The target is a TfoX N-terminal domain-containing protein from Rubellimicrobium mesophilum.

Target sequence: MDLAMRDRDLEQRLRADLTTRDGITETTMFGSLAFLLRGNLLACASHEGLLARLGRGNEGWALALPGVTTPMSGTRSMKGWVRLPPGLAADPALRARVLDAATAFVASLPPK

Starting nanobody, numbered sequentially along the chain: EVQLVESGGGLVQAGGSLRLSCVASGIDISTSVMAWYRQPPGNERDWVATILGDTTKYADSVKGRFTVSRDNAKNTLYLQMNSLEPEDTATYYCWDIYKNIWGQGTLVTVSS

All structures here are models, and every effect on binding is predicted from them rather than measured.

The first step, Val33→Asp/Asn100→Lys, is strongly disfavored by the calculation. In the starting nanobody, Val33 in CDR1 only grazes the target's Leu65, and Asn100 in CDR3 rests against the target's Arg97. The variant cannot be placed reliably, and either new side chain could be responsible. The starting design remains the parent sequence.

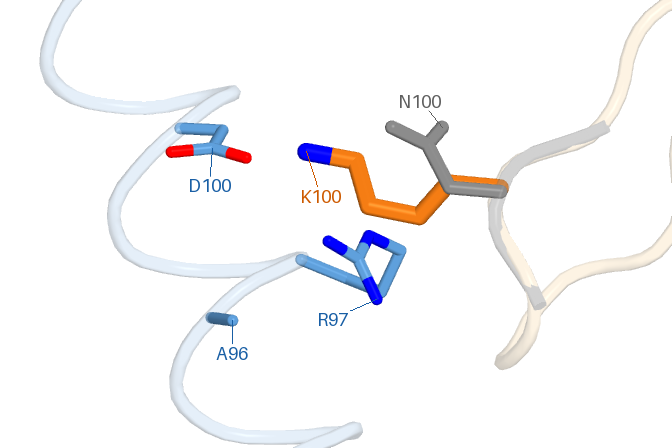
Asn100→Lys overlaid on the parent's pose near target Ala96, Arg97 and Asp100, with the old side chain gray, the new one orange and target residues blue. These views use one predicted model apiece and draw its polar contacts as dashes; the text goes by what most predictions agree on, which may be fewer bonds.

Leu52→Ile, in CDR2, ranks better. Both side chains lie against the target's Pro66, so the contacts do not explain the gain, although branching nearer the backbone may give a closer fit. Ile52 joins the parent sequence.

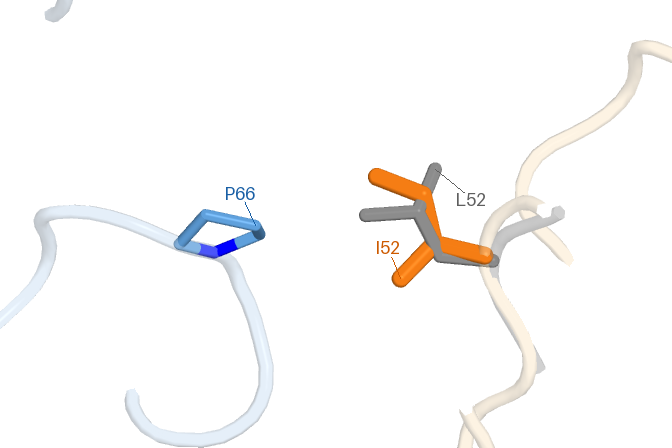
Leu52→Ile beside target Pro66.

Asn100→Arg comes out far behind in the prediction. The parent's small, neutral amide sits against the target's Arg97, whereas the variant has no dependable binding mode. A longer side chain may be hard to accommodate here, and like charges could add to the difficulty. Asn100 stays.

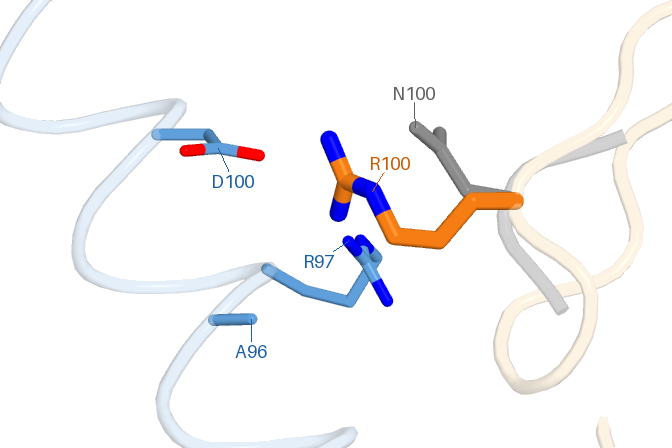
Asn100→Arg overlaid on the parent's pose, with target Ala96, Arg97 and Asp100.

Tyr98→Arg, in CDR3, is computed to be favorable. Tyrosine packs against the target's Ala93 and Leu94 and makes a backbone hydrogen bond to its Arg97. Arginine preserves all of this and adds a salt bridge to target Asp91, while the binder's Ile97 gains contact with target Arg97. The likely advantage is a side chain whose hydrocarbon stem can pack while its charged tip reaches an acid. Arg98 is carried forward.

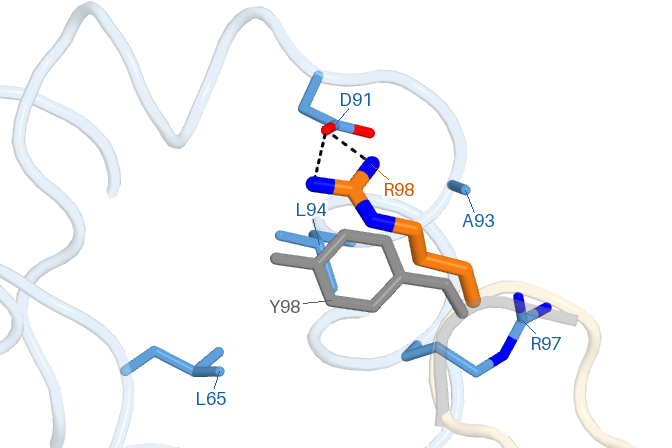
Tyr98→Arg among target Leu65, Asp91, Ala93, Leu94 and Arg97.

Trp95→Leu, also in CDR3, ranks much worse. The binder's tryptophan lies against the target's Trp61, and with leucine no convincing complex emerges. Leucine is hydrophobic too, but probably cannot replace the broad, flat face of an indole ring. The parent keeps Trp95.

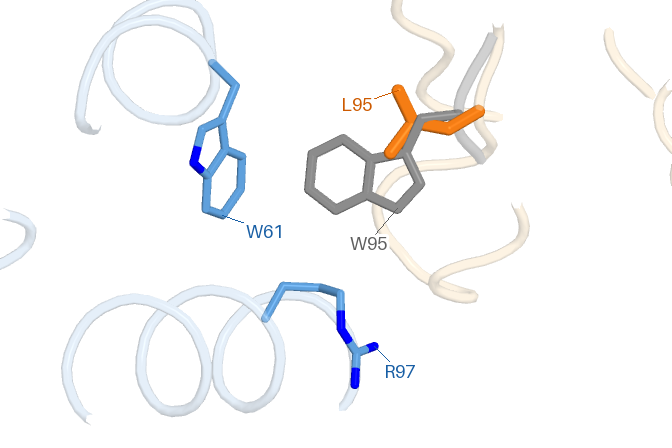
Trp95→Leu overlaid on the parent's pose, with target Trp61 and Arg97.

The calculation strongly disfavors Thr50→Ser/Asn100→Glu. Thr50 in CDR2 touches the target's Ala64, and serine removes its methyl group. Glutamate might be expected to pair with the target's Arg97, next to the binder's Asn100, yet the variant finds no reliable placement. The two effects cannot be separated, and neither substitution is kept.

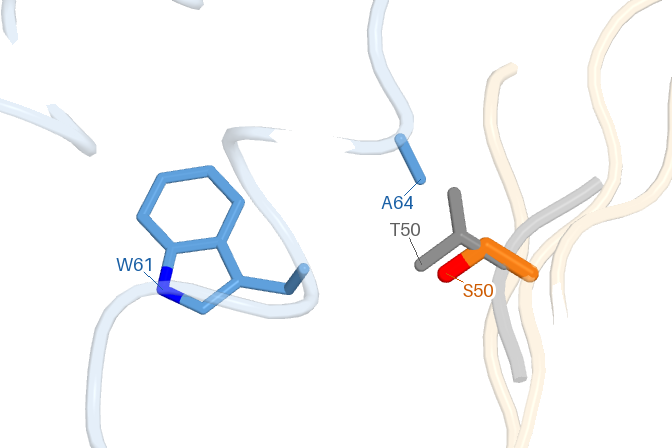
Thr50→Ser overlaid on the parent's pose, with target Trp61 and Ala64.

Arg98→Lys/Asn100→Gln is computed to be highly unfavorable. Both substitutions look conservative, but the model no longer settles on a pose. Lysine may reach the target's Asp91 less well than arginine, or glutamine may be too long beside the target's Arg97. The parent sequence is unchanged.

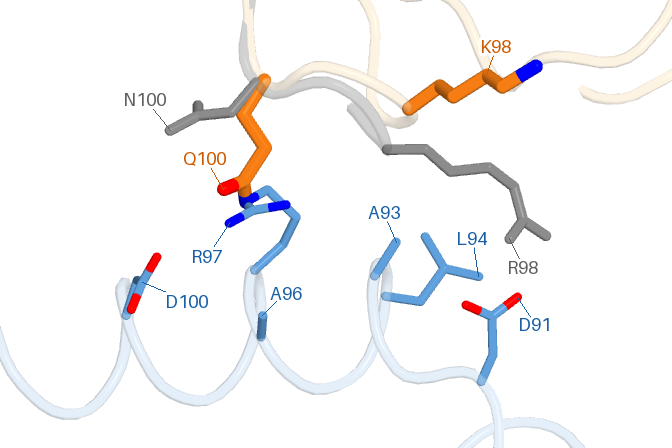
Arg98→Lys/Asn100→Gln overlaid on the parent's pose, with target Asp91, Ala93, Leu94, Ala96, Arg97 and Asp100.

With Thr50→Pro, the design falls far behind in the prediction. Threonine packs against the target's Ala64, while the proline variant yields no trustworthy complex. Proline removes the hydroxyl and constrains the backbone, either of which could disturb this part of CDR2. It is not retained.

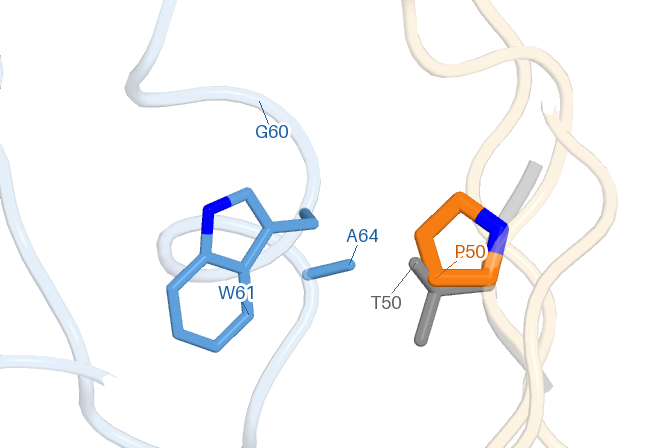
Thr50→Pro overlaid on the parent's pose, with target Gly60, Trp61 and Ala64.

Thr50→Val ranks far worse. Valine keeps the contact with target Ala64 and adds one with Trp61, but the binder's framework Tyr37 loses target Trp61, and its Arg98 loses target Ala93. Since valine has nearly the shape of threonine, the hydroxyl seems to matter, perhaps in setting how the two surfaces meet. Thr50 remains.

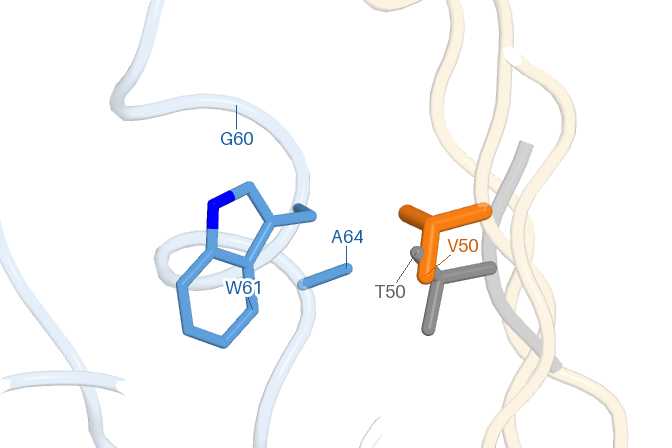
Thr50→Val beside target Gly60, Trp61 and Ala64.

Thr50→Tyr is heavily disfavored by the calculation. In place of threonine's compact contact with target Ala64, there is no well-defined binding mode. Tyrosine has a hydroxyl, but at the far end of a ring that is probably too bulky for this spot. The parent sequence stands.

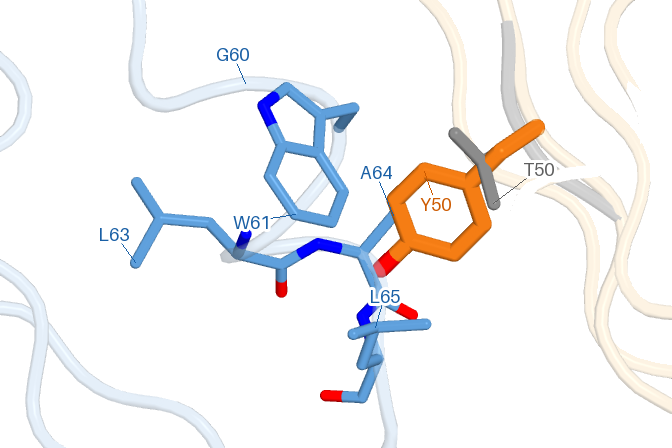
Tyr replacing Thr50, overlaid on the parent's pose, with target Gly60, Trp61, Leu63, Ala64 and Leu65.

Trp95→Phe/Arg98→Trp comes out well behind in the prediction, by a large margin. It shrinks the ring facing the target's Trp61 and removes the charge that pairs with the target's Asp91. The complex becomes uncertain, and the loss cannot be assigned to either substitution alone. Both are dropped.

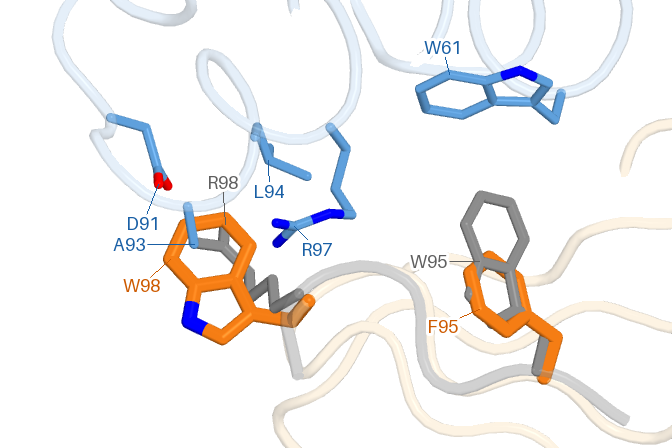
Trp95→Phe/Arg98→Trp overlaid on the parent's pose, with target Trp61, Asp91, Ala93, Leu94 and Arg97.

Val33→Tyr/Ile52→Ser is favored by the calculation. Where valine hardly reaches the target's Leu65, tyrosine spreads across Leu65, Pro66 and Leu94. Ser52 gives up isoleucine's contact with Pro66, but touches Leu65 and hydrogen-bonds to the backbone of target Ala64. The binder's Thr50 also gains a hydrogen bond to the backbone of target Trp61, and its Lys57 now meets target Leu63. The small serine may leave room for the large ring, though neither substitution is tested alone. Both enter the parent sequence.

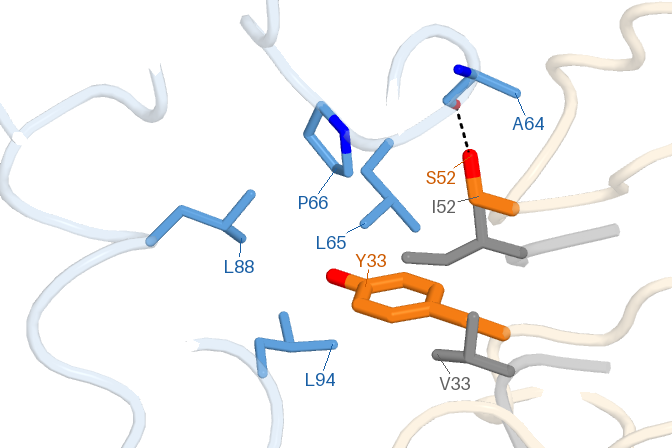
Val33→Tyr/Ile52→Ser among target Ala64, Leu65, Pro66, Leu88 and Leu94.

Thr55→Ile, in CDR2, ranks about level with the parent. Threonine only brushes the target's Ala64, and isoleucine packs against it. The added contact brings no clear predicted benefit, perhaps because it lies at the edge of the interface. Thr55 is left in place.

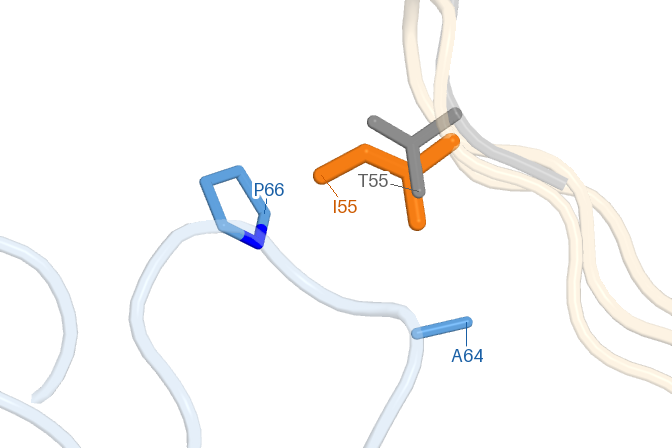
Thr55→Ile near target Ala64 and Pro66.

Lys57→Met, in the same loop, is computed to be very unfavorable. Lysine lies along the target's Leu63 and Ala64, whereas methionine contacts its Pro92, and the binder's Ser52 loses the hydrogen bond to the Ala64 backbone. The switch of partners suggests that the nanobody sits differently on the target, although the contacts do not reveal why. Lys57 stays.

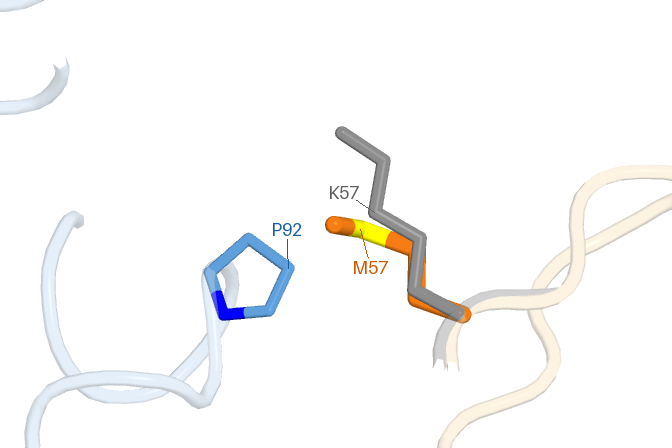
Lys57→Met near target Pro92, with the old binder laid onto the new pose.

Ser52→Arg/Arg98→Gly ranks far below the parent. A long, charged side chain replaces the serine bonded to the backbone of target Ala64, and glycine can neither pair with target Asp91 nor cover Leu94. Either change could account for the absence of a credible pose, and neither is adopted.

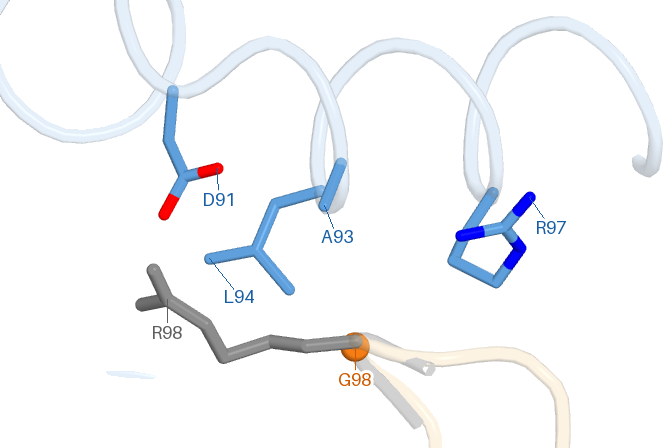
Arg98→Gly overlaid on the parent's pose, with target Asp91, Ala93, Leu94 and Arg97.

The prediction puts Thr50→Phe/Ile97→Gly far behind. Phenylalanine cannot make threonine's side-chain hydrogen bond to the backbone of target Trp61, and glycine removes the CDR3 side chain packed against that same tryptophan. The variant has no reliable position on the target, and the blame cannot be divided. The parent is retained.

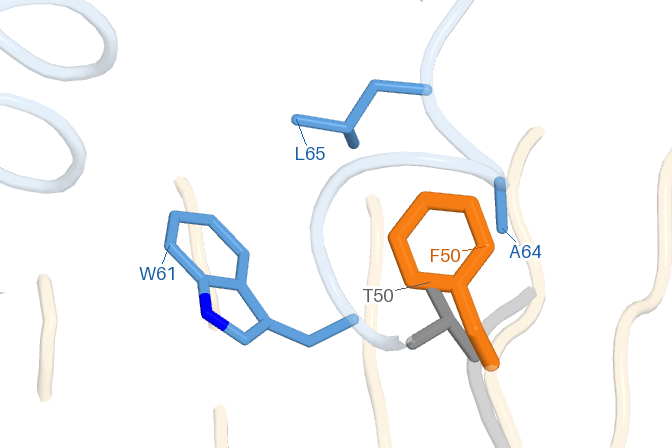
Thr50→Phe overlaid on the parent's pose, with target Trp61, Ala64 and Leu65.

The best design overall carries Val33→Tyr/Leu52→Ser/Tyr98→Arg, with position 52 having passed through isoleucine. It ranks far better than the starting nanobody, and its interface is modelled with confidence.

Final sequence: EVQLVESGGGLVQAGGSLRLSCVASGIDISTSYMAWYRQPPGNERDWVATISGDTTKYADSVKGRFTVSRDNAKNTLYLQMNSLEPEDTATYYCWDIRKNIWGQGTLVTVSS

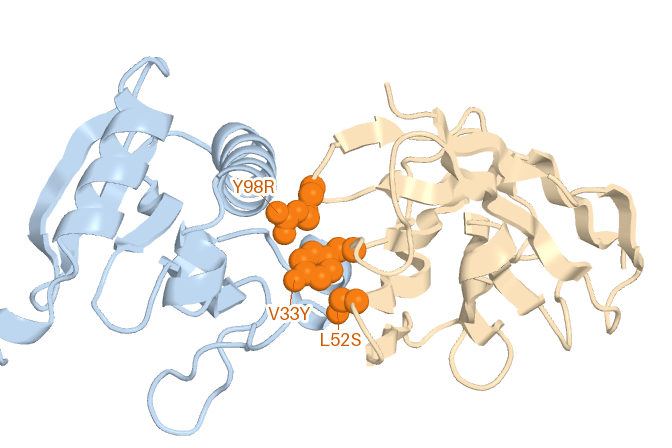
The whole final complex, with the target pale blue, the binder pale orange and side chains that differ from the start as orange spheres.

Against this target, the predictions favor a binder that surrounds Trp61 with large nonpolar side chains, here Trp95, Ile97 and the framework's Trp47. They favor an aromatic ring at binder position 33 over the target's Leu65, Pro66 and Leu94, together with a small serine at 52. That serine and Thr50 supply hydrogen bonds to the target backbone at Ala64 and Trp61, respectively, while Lys57 lies along Leu63 and Ala64. At binder position 98, arginine combines packing on target Leu94 with a salt bridge to Asp91, and the binder's short, neutral Asn100 suits the space beside target Arg97.

The substitutions to avoid, as computed singly, are leucine at binder position 95, proline, valine or tyrosine at 50, methionine at 57 and arginine at 100. Other longer side chains at 100 also fare badly, but only in paired substitutions. Extra hydrophobic contact is not enough in itself: it makes little predicted difference at 55, and at 50 it comes at the expense of packing elsewhere.